Designing a minibinder against ECF RNA polymerase sigma-E factor

The target is ECF RNA polymerase sigma-E factor from Bacteroidota.

Target sequence: MTAKEFCKQVLPLQDKIFRLAKKFFNSVDDADDAVQEVFHKLWTRKEDIDSFKSLEAFALIVTRNHCLDTIKAKKHHVTQLNLEHDIADSTSQQKNFENKDELVTVFKLLNELPELQRTIFHLRDVEGLEFDDIAEILSMNPVTVRVNLSRARKFIREKMIAIQNYEYKRD

Starting binder: MSELLEEIYELAFRVFEKYKEINPEEAEEFYYILQFFAYVSKKPDEEMLEEIREELKELLEEAEKQ

Structure prediction before any mutation:
């Protein structure tokens, strides 16, 4: 694969890699460093890229593995994510969310999930990967992927419904 | 390392200028190479950069034959 072909396939993944890395790190600089490191790792696999069923899925798994390794190397600090900083970075969207409290609640609920369920939720519901791709990349049975996603969705849905019921004062 | 980086940026610009004359749509695709280099140049990998330099030299030679 030529350098032009590689850059053309990989560079569009920058935003997806950055969004995933931001789930692990509370600073823009750390997430940008993750994108750079992932691009370097993908480059070392340049000759293998055409054999991947989904480059996007592979890139996101490399991202997750890099982020987890970075957390282990630093110990402690990153496990206490500051969701309010993440929400401030993402409020440029034209979603008619009334306030930061709803976005903080959603991000806090996502962080209450086990890391594996949070990753599956992100890959499926944020990045739109197919179940078979997720299962292959994680080396998991597709049924196990679906079960973990179902549990994650149920947890978030039940917590969001409880919040809405308090706010609307059900009659 | 900075000499290698400067050589790569010069080559990429020359390839872009030649392809702009021959195939303007393809010339814009070299912008992806420049963006990628700007991103990875913070922690340069010499082996990677040498591979890219050689590919750019080949592309420039091919463009000059047209």
């Amino acid at each position: 694969m030529t350098a032009k072909e590689f850059c053309k396939q990989v560079l569009p993944l920058q935003d997806k890699i950055f969004r995933l890395a931001k789930k692990f790190f509370n600073s823009v600089d750390d997430a940008d460093d993750a994108v750079q490191e992932v691009f370097h790792k993908l480059w070392t696999r340049k000759e293998d890229i055409d054999s991947f069923k989904s480059l996007e899925a592979f890139a996101l798994i490399v991202t997750r593995n890099h982020c987890l390794d970075t957390i282990k190397a630093k110990k402690h600090h990153v496990t206490q994510l500051n969701l309010e900083h993440d929400i401030a970075d993402s409020t440029s969207q034209q979603k008619n969310f009334e306030n930061k409290d709803e976005l903080v609640t959603v991000f806090k609920l996502l962080n209450e999930l086990p890391e594996l369920q949070r990753t599956i939720f992100h890959l499926r519901d944020v990045e739109g990967l197919e179940f078979d791709d997720i299962a292959e990349i994680l080396s998991m049975n597709p049924v196990t992927v679906r079960v973990n996603l179902s549990r994650a969705r149920k947890f978030i849905r039940e917590k969001m419904i409880a919040i809405q019921n308090y706010e609307y004062k059900r009659d | 390392m900075s000499e290698l980086l400067e050589e790569i940026y010069e080559l990429a610009f020359r390839v872009f200028e030649k392809y702009k004359e021959i195939n303007p749509e393809e010339a814009e695709e070299f912008y992806y190479i420049l963006q990628f280099f700007a991103y990875v140049s913070k922690k340069p990998d010499e082996e990677m950069l040498e591979e890219i330099r050689e590919e750019l030299k080949e592309l420039l030679e091919e463009a000059e034959k047209q």

Every structure and binding outcome here is computed, and none has been measured in an experiment.

Problem: The starting binder has no reliably modelled position on the target, so its contacts are unknown. What happens on mutating its phenylalanine 30 to alanine and lysine 42 to serine in helix 2, and glutamates 51 and 55 to valine in helix 3?

Solution: The variant underperforms in silico and also lacks a reliable position. No single mutation can be blamed, and the start remains the running best.

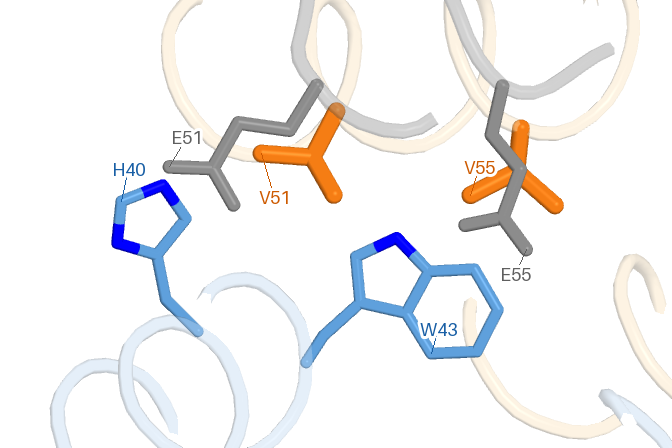
Glutamates 51 and 55 to valine near target His40 and Trp43, with the old binder overlaid on the new pose (old side chains gray, new orange, target residues blue). Only one of the repeated predictions is pictured each time, with dashes for its possible hydrogen bonds; the text follows the consensus of the predictions, so the two can differ.

Problem: Does the binder gain from glutamate 29 to leucine and tyrosine 32 to arginine, which make helix 2 more positive?

Solution: It is predicted to bind worse, with no dependable contacts to say why. Both mutations are dropped.

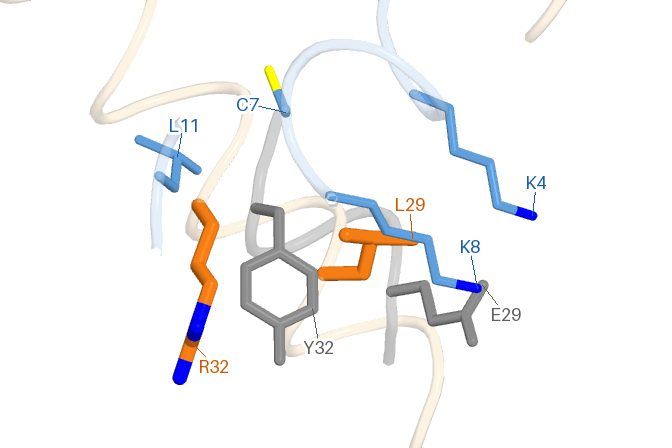
Glutamate 29 to leucine and tyrosine 32 to arginine, with target Lys4, Cys7, Lys8 and Leu11.

Problem: What about phenylalanine 36 to methionine, trading a ring in helix 2 for a flexible chain?

Solution: This scores below the start and is set aside. Placement stays uncertain, but both residues are hydrophobic, so the ring's shape may matter.

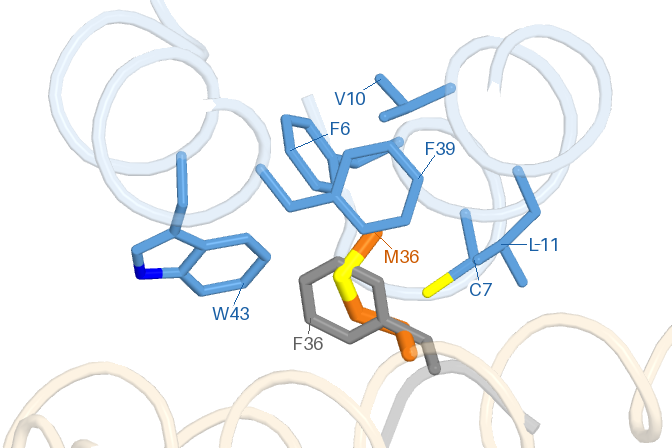
Phenylalanine 36 to methionine, with target Phe6, Cys7, Leu11, Phe39 and Trp43.

Problem: Valine 40 to isoleucine enlarges a helix 2 side chain, while methionine 48 to threonine shortens one in helix 3. How does the pair fare?

Solution: A weaker binder is expected, still without a settled position, so neither is kept.

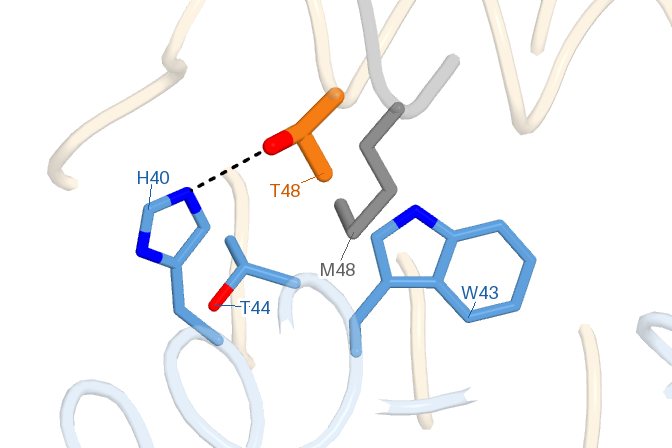
Methionine 48 to threonine, with target His40, Trp43 and Thr44.

Problem: What follows from lysine 43 to alanine, which removes a positive charge from a binder loop?

Solution: The variant underperforms the start in silico and is discarded. Its placement is too uncertain to suggest a cause.

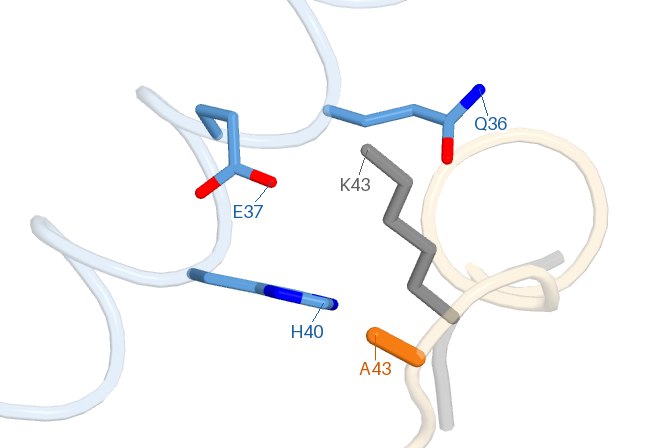
Lysine 43 to alanine, with target Gln36, Glu37 and His40.

Problem: Does helix 2 benefit from shedding polar groups through tyrosine 32 to leucine and glutamine 35 to methionine?

Solution: Predicted binding is worse, and no clear docking emerges. The start stays.

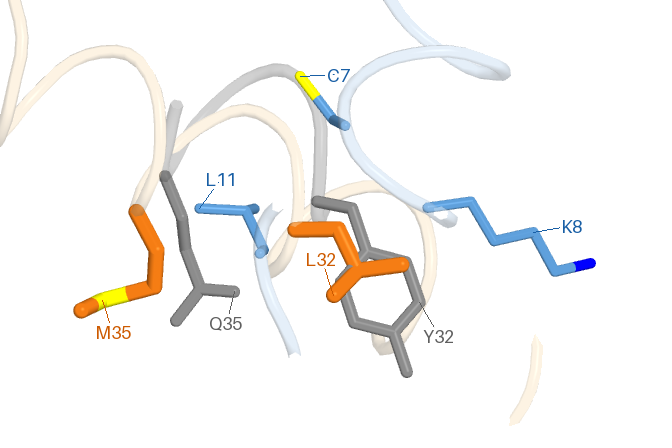
Tyrosine 32 to leucine and glutamine 35 to methionine, with target Cys7, Lys8 and Leu11.

Problem: What if tyrosine 32 to phenylalanine removes only the hydroxyl, alongside lysine 43 to histidine in the loop?

Solution: The pair scores below the start and is dropped, again without trustworthy contacts.

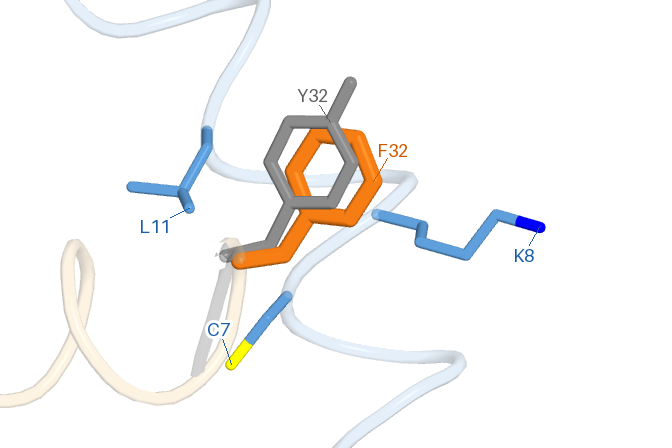
Tyrosine 32 to phenylalanine, with target Cys7, Lys8 and Leu11.

Problem: How does helix 3 take glutamate 55 to tryptophan, a bulky ring in place of an acid?

Solution: The variant is expected to be a weaker binder and is not kept. Where it sits remains unresolved.

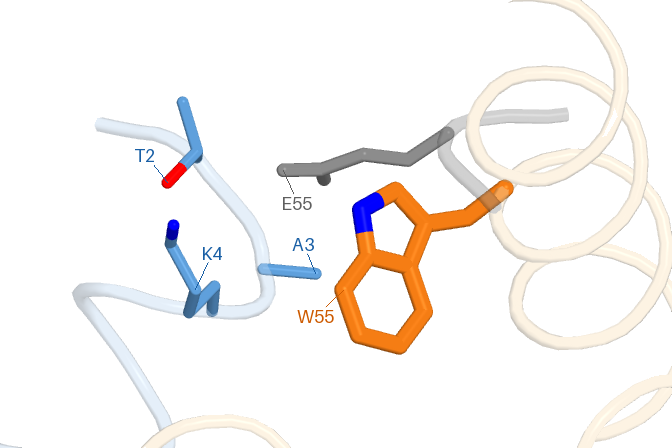
Glutamate 55 to tryptophan, with target Thr2, Ala3 and Lys4.

Problem: What does phenylalanine 30 to isoleucine do, putting a smaller, branched side chain in helix 2?

Solution: It outperforms the start in silico and becomes the running best, now with a credible position on the target. Binder Ile30 only grazes target Lys4, so the benefit may be indirect, perhaps through how the binder's helices fit together.

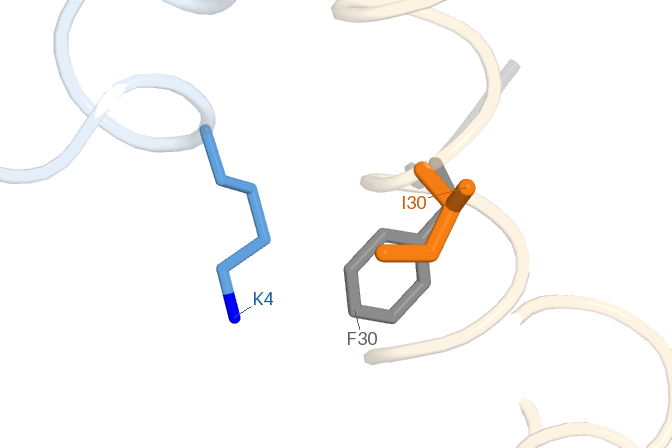
Phenylalanine 30 to isoleucine, with target Lys4.

Problem: In helix 2, binder Ile33 rests against target Ala3 and Lys4, and binder Phe36 nestles among target Phe6, Cys7, Leu11, Phe39 and Trp43. In helix 3, binder Met48 meets target His40 and Trp43, while binder Glu51 touches target Trp43 and forms a salt bridge with target Lys46. What comes of isoleucine 33 to aspartate, phenylalanine 36 to tyrosine, methionine 48 to phenylalanine and glutamate 51 to methionine?

Solution: The variant is predicted to bind far worse, loses its defined position and is discarded. Burying polar groups against a hydrophobic patch and removing a salt bridge are plausible costs, though they cannot be separated.

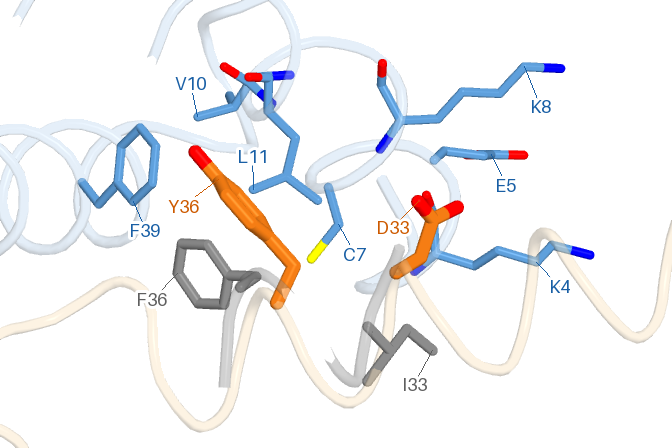
Phenylalanine 36 to tyrosine and isoleucine 33 to aspartate, overlaid on the earlier pose, with target Lys4, Cys7, Leu11 and Phe39.

Problem: In helix 2, binder Tyr32 lies against target Cys7, Lys8 and Leu11, and binder Val40 just reaches target Gln36 and Phe39. How do tyrosine 32 to serine and valine 40 to methionine fare?

Solution: Together they score above the running best and are carried forward. Binder Met40 presses against target Gln36, Phe39 and His40, with a backbone hydrogen bond to that glutamine. Binder Ser32 makes only light contact, and binder Met48 leaves target His40. Methionine's longer reach may outweigh these losses, but neither mutation is tested alone.

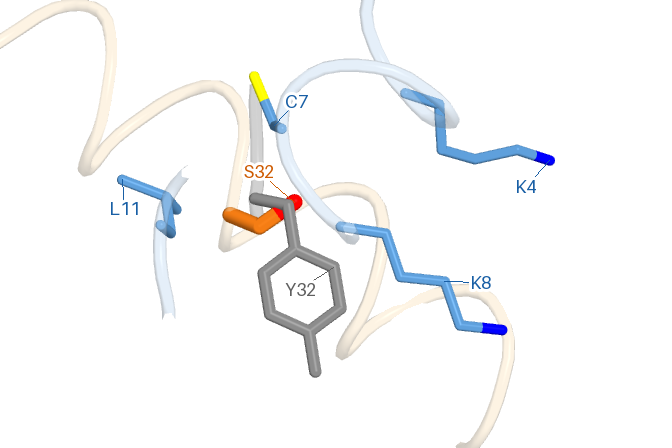
Tyrosine 32 to serine, with target Lys4, Cys7, Lys8 and Leu11.

Problem: Binder Glu29 forms salt bridges with target Lys4 and Lys8, which binder Ser32 brushes. Binder Tyr39, also in helix 2, hydrogen bonds to target Gln14 and contacts target Val35 and Phe39, while binder Lys43 pairs with target Glu37. What results from glutamate 29 to aspartate, serine 32 to arginine, tyrosine 39 to isoleucine and lysine 43 to arginine?

Solution: The variant is expected to be a stronger binder and becomes the running best. Binder Arg32 lies along target Cys7, Lys8 and Leu11, and binder Arg43 contacts target Gln36, including a backbone hydrogen bond. Binder Asp29 and Ile39 retain only packing, against target Lys4 and Phe39 respectively. Arginine's long stem at 32 may help, but with salt bridges lost, the contacts do not fully explain the gain.

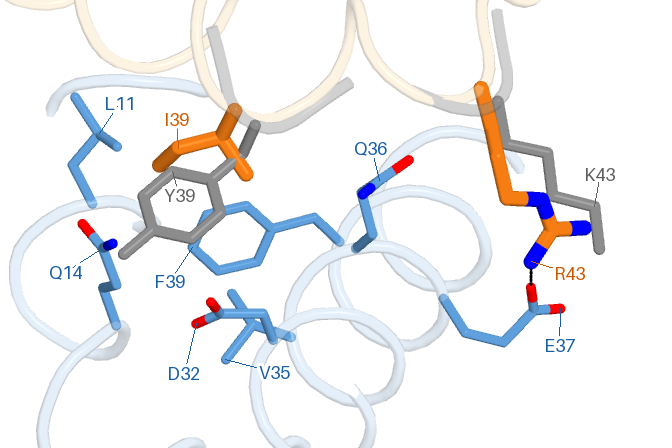
Tyrosine 39 to isoleucine and lysine 43 to arginine, with target Gln14, Gln36, Glu37 and Phe39.

Problem: Binder Glu25 in helix 2 skims target Lys8, and binder Arg43 engages target Gln36. What is the effect of glutamate 25 to lysine with arginine 43 to alanine?

Solution: Predicted binding is about the same, and the running best stands. Binder Lys25 has no lasting contact and binder Ala43 only brushes target Gln36, suggesting that neither old side chain contributes much.

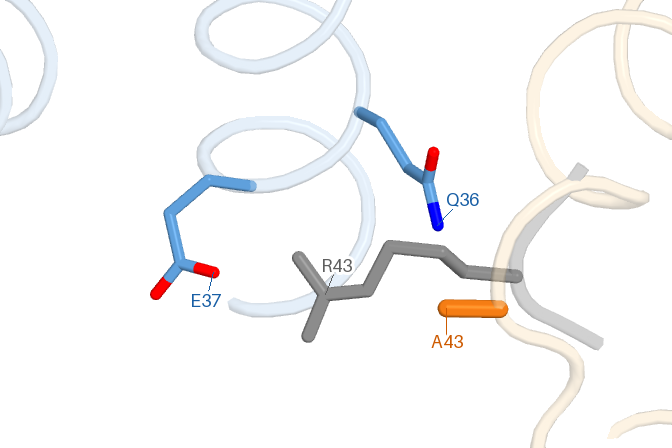
Arginine 43 to alanine, with target Gln36 and Glu37.

Problem: Binder Glu55 sits against target Thr2 and Ala3 and hydrogen bonds to the backbone of target Ala3 and Lys4. What happens with glutamate 55 to glutamine?

Solution: It underperforms in silico and is dropped. Binder Gln55 keeps the other contacts but loses the bond to target Lys4. A carboxylate probably suits the start of this target helix, where backbone NH groups are exposed, consistent with tryptophan's earlier result here.

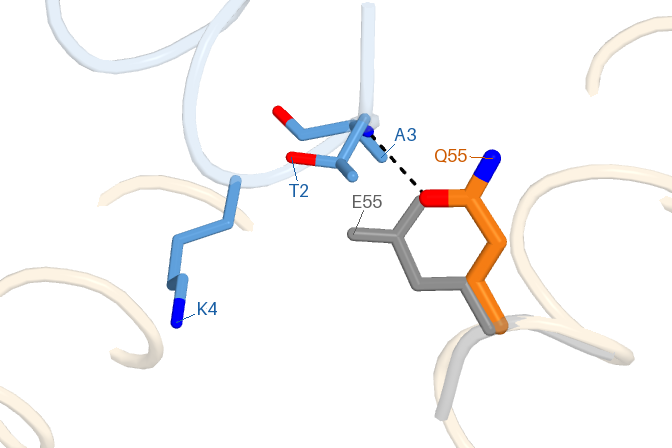
Glutamate 55 to glutamine, with target Thr2, Ala3 and Lys4.

Problem: Given binder Arg43's contact with target Gln36, what does arginine 43 to alanine do alone?

Solution: It scores about level with the running best, which stays. Only a faint touch on target Gln36 remains, so that contact appears dispensable here, although alanine did set back the starting binder.

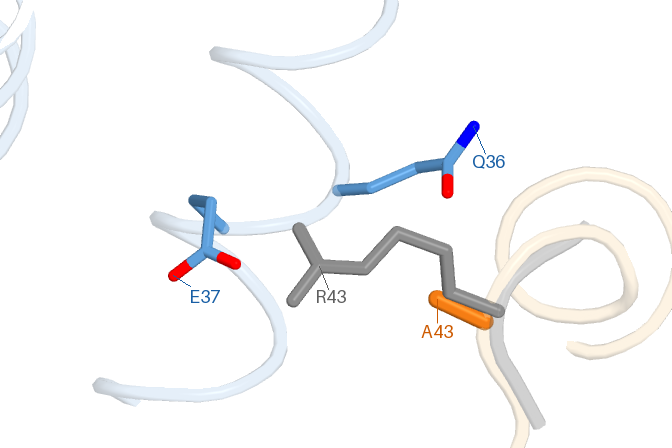
Arginine 43 to alanine, beside target Gln36 and Glu37.

Problem: Binder Asp29 leans on target Lys4, and binder Lys42 grazes target Gln36. How does helix 2 respond to aspartate 29 to proline and lysine 42 to tyrosine?

Solution: A far weaker binder is expected, so both are rejected. Binder Pro29 still meets target Lys4, and binder Tyr42 lightly touches target Asp33 and Gln36. These contacts explain little; proline, lacking a backbone NH, may disturb the helix.

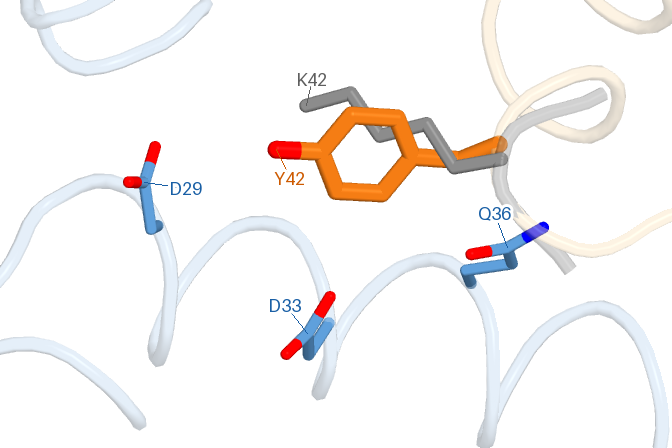
Lysine 42 to tyrosine near target Asp29, Asp33 and Gln36, with the old binder overlaid on the new pose.

Problem: Binder Arg32 covers target Cys7, Lys8 and Leu11, binder Met40 meets target Gln36, Phe39 and His40, and binder Arg43 engages target Gln36. Binder Phe37 in helix 2 has no consistent partner. What about arginine 32 to tyrosine, phenylalanine 37 to leucine, methionine 40 to valine and arginine 43 to lysine?

Solution: The variant performs about equally in silico and is not adopted. Binder Tyr32 covers the same patch, binder Leu37 stays off the target, and binder Val40 loses target His40. Binder Lys43 makes backbone hydrogen bonds to target Gln36 and His40, and binder Asp29 gains salt bridges to target Lys4 and Lys8. Gains and losses may cancel.

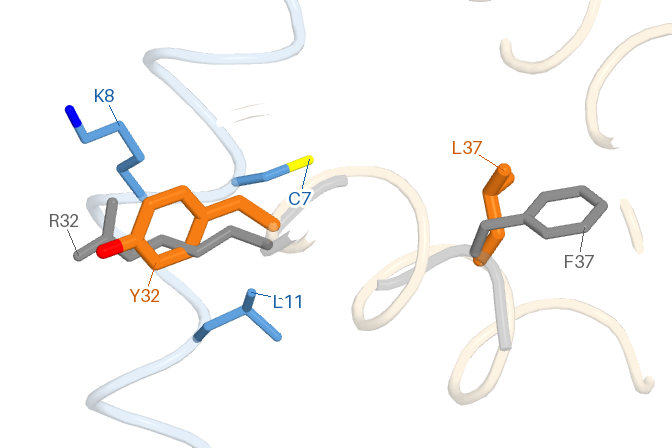
Arginine 32 to tyrosine and phenylalanine 37 to leucine, with target Cys7, Lys8 and Leu11.

Problem: Binder Arg32 and Arg43 start from those same contacts, binder Ile39 touches target Phe39, and binder Glu54 in helix 3 has no regular partner. What follows from arginine 32 to serine, isoleucine 39 to methionine, arginine 43 to alanine and glutamate 54 to serine?

Solution: This scores far below the running best and is discarded. Binder Met39 adds target Leu11 and Gln14, but binder Ser32 misses that leucine and binder Ala43 disengages. Binder Phe36 also loses target Trp43, and binder Met40 loses target Phe39 and His40. The combination may shift the binder away from the target's aromatic residues.

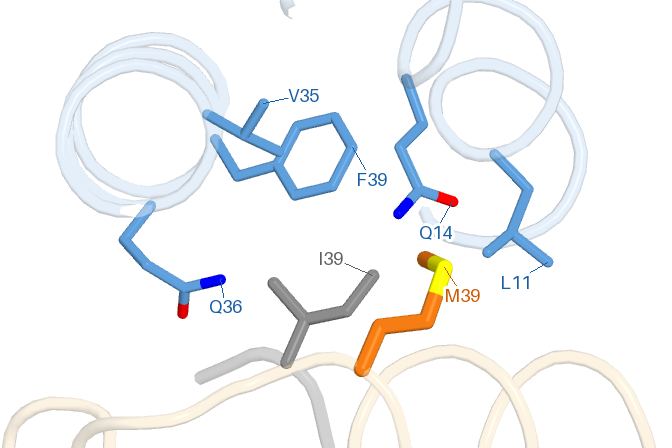
Isoleucine 39 to methionine, with target Leu11, Gln14 and Phe39.

The overall best design is: MSELLEEIYELAFRVFEKYKEINPEEAEDIYRILQFFAIMSKRPDEEMLEEIREELKELLEEAEKQ

It carries glutamate 29 to aspartate, phenylalanine 30 to isoleucine, tyrosine 32 to arginine, tyrosine 39 to isoleucine, valine 40 to methionine and lysine 43 to arginine. It is predicted to bind far better than the start, with moderate confidence in the modelled interface.

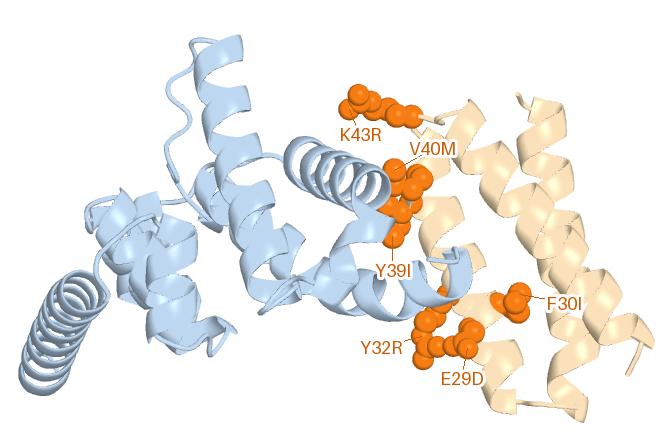
The final complex, with the target pale blue, the binder pale orange and side chains that differ from the start as orange spheres.

The predictions favor a hydrophobic center, with binder Phe36 among target Phe6, Cys7, Leu11, Phe39 and Trp43, flanked by binder Ile33, Ile39, Met40 and Met48. At the edges they favor acids: binder Glu55 at the backbone of target Ala3 and Lys4 and, less certainly, binder Glu51 beside target Lys46. Isoleucine at binder position 30 is the only gain isolated to one mutation. Arginine or tyrosine at 32 can cover target Cys7, Lys8 and Leu11, and position 43 is tolerant in the final design. The predictions argue against replacing binder Phe36 or Glu55 and, on the evidence of combined mutations only, against a charge at 33, proline at 29 or changes that loosen contact with target Phe39 and Trp43.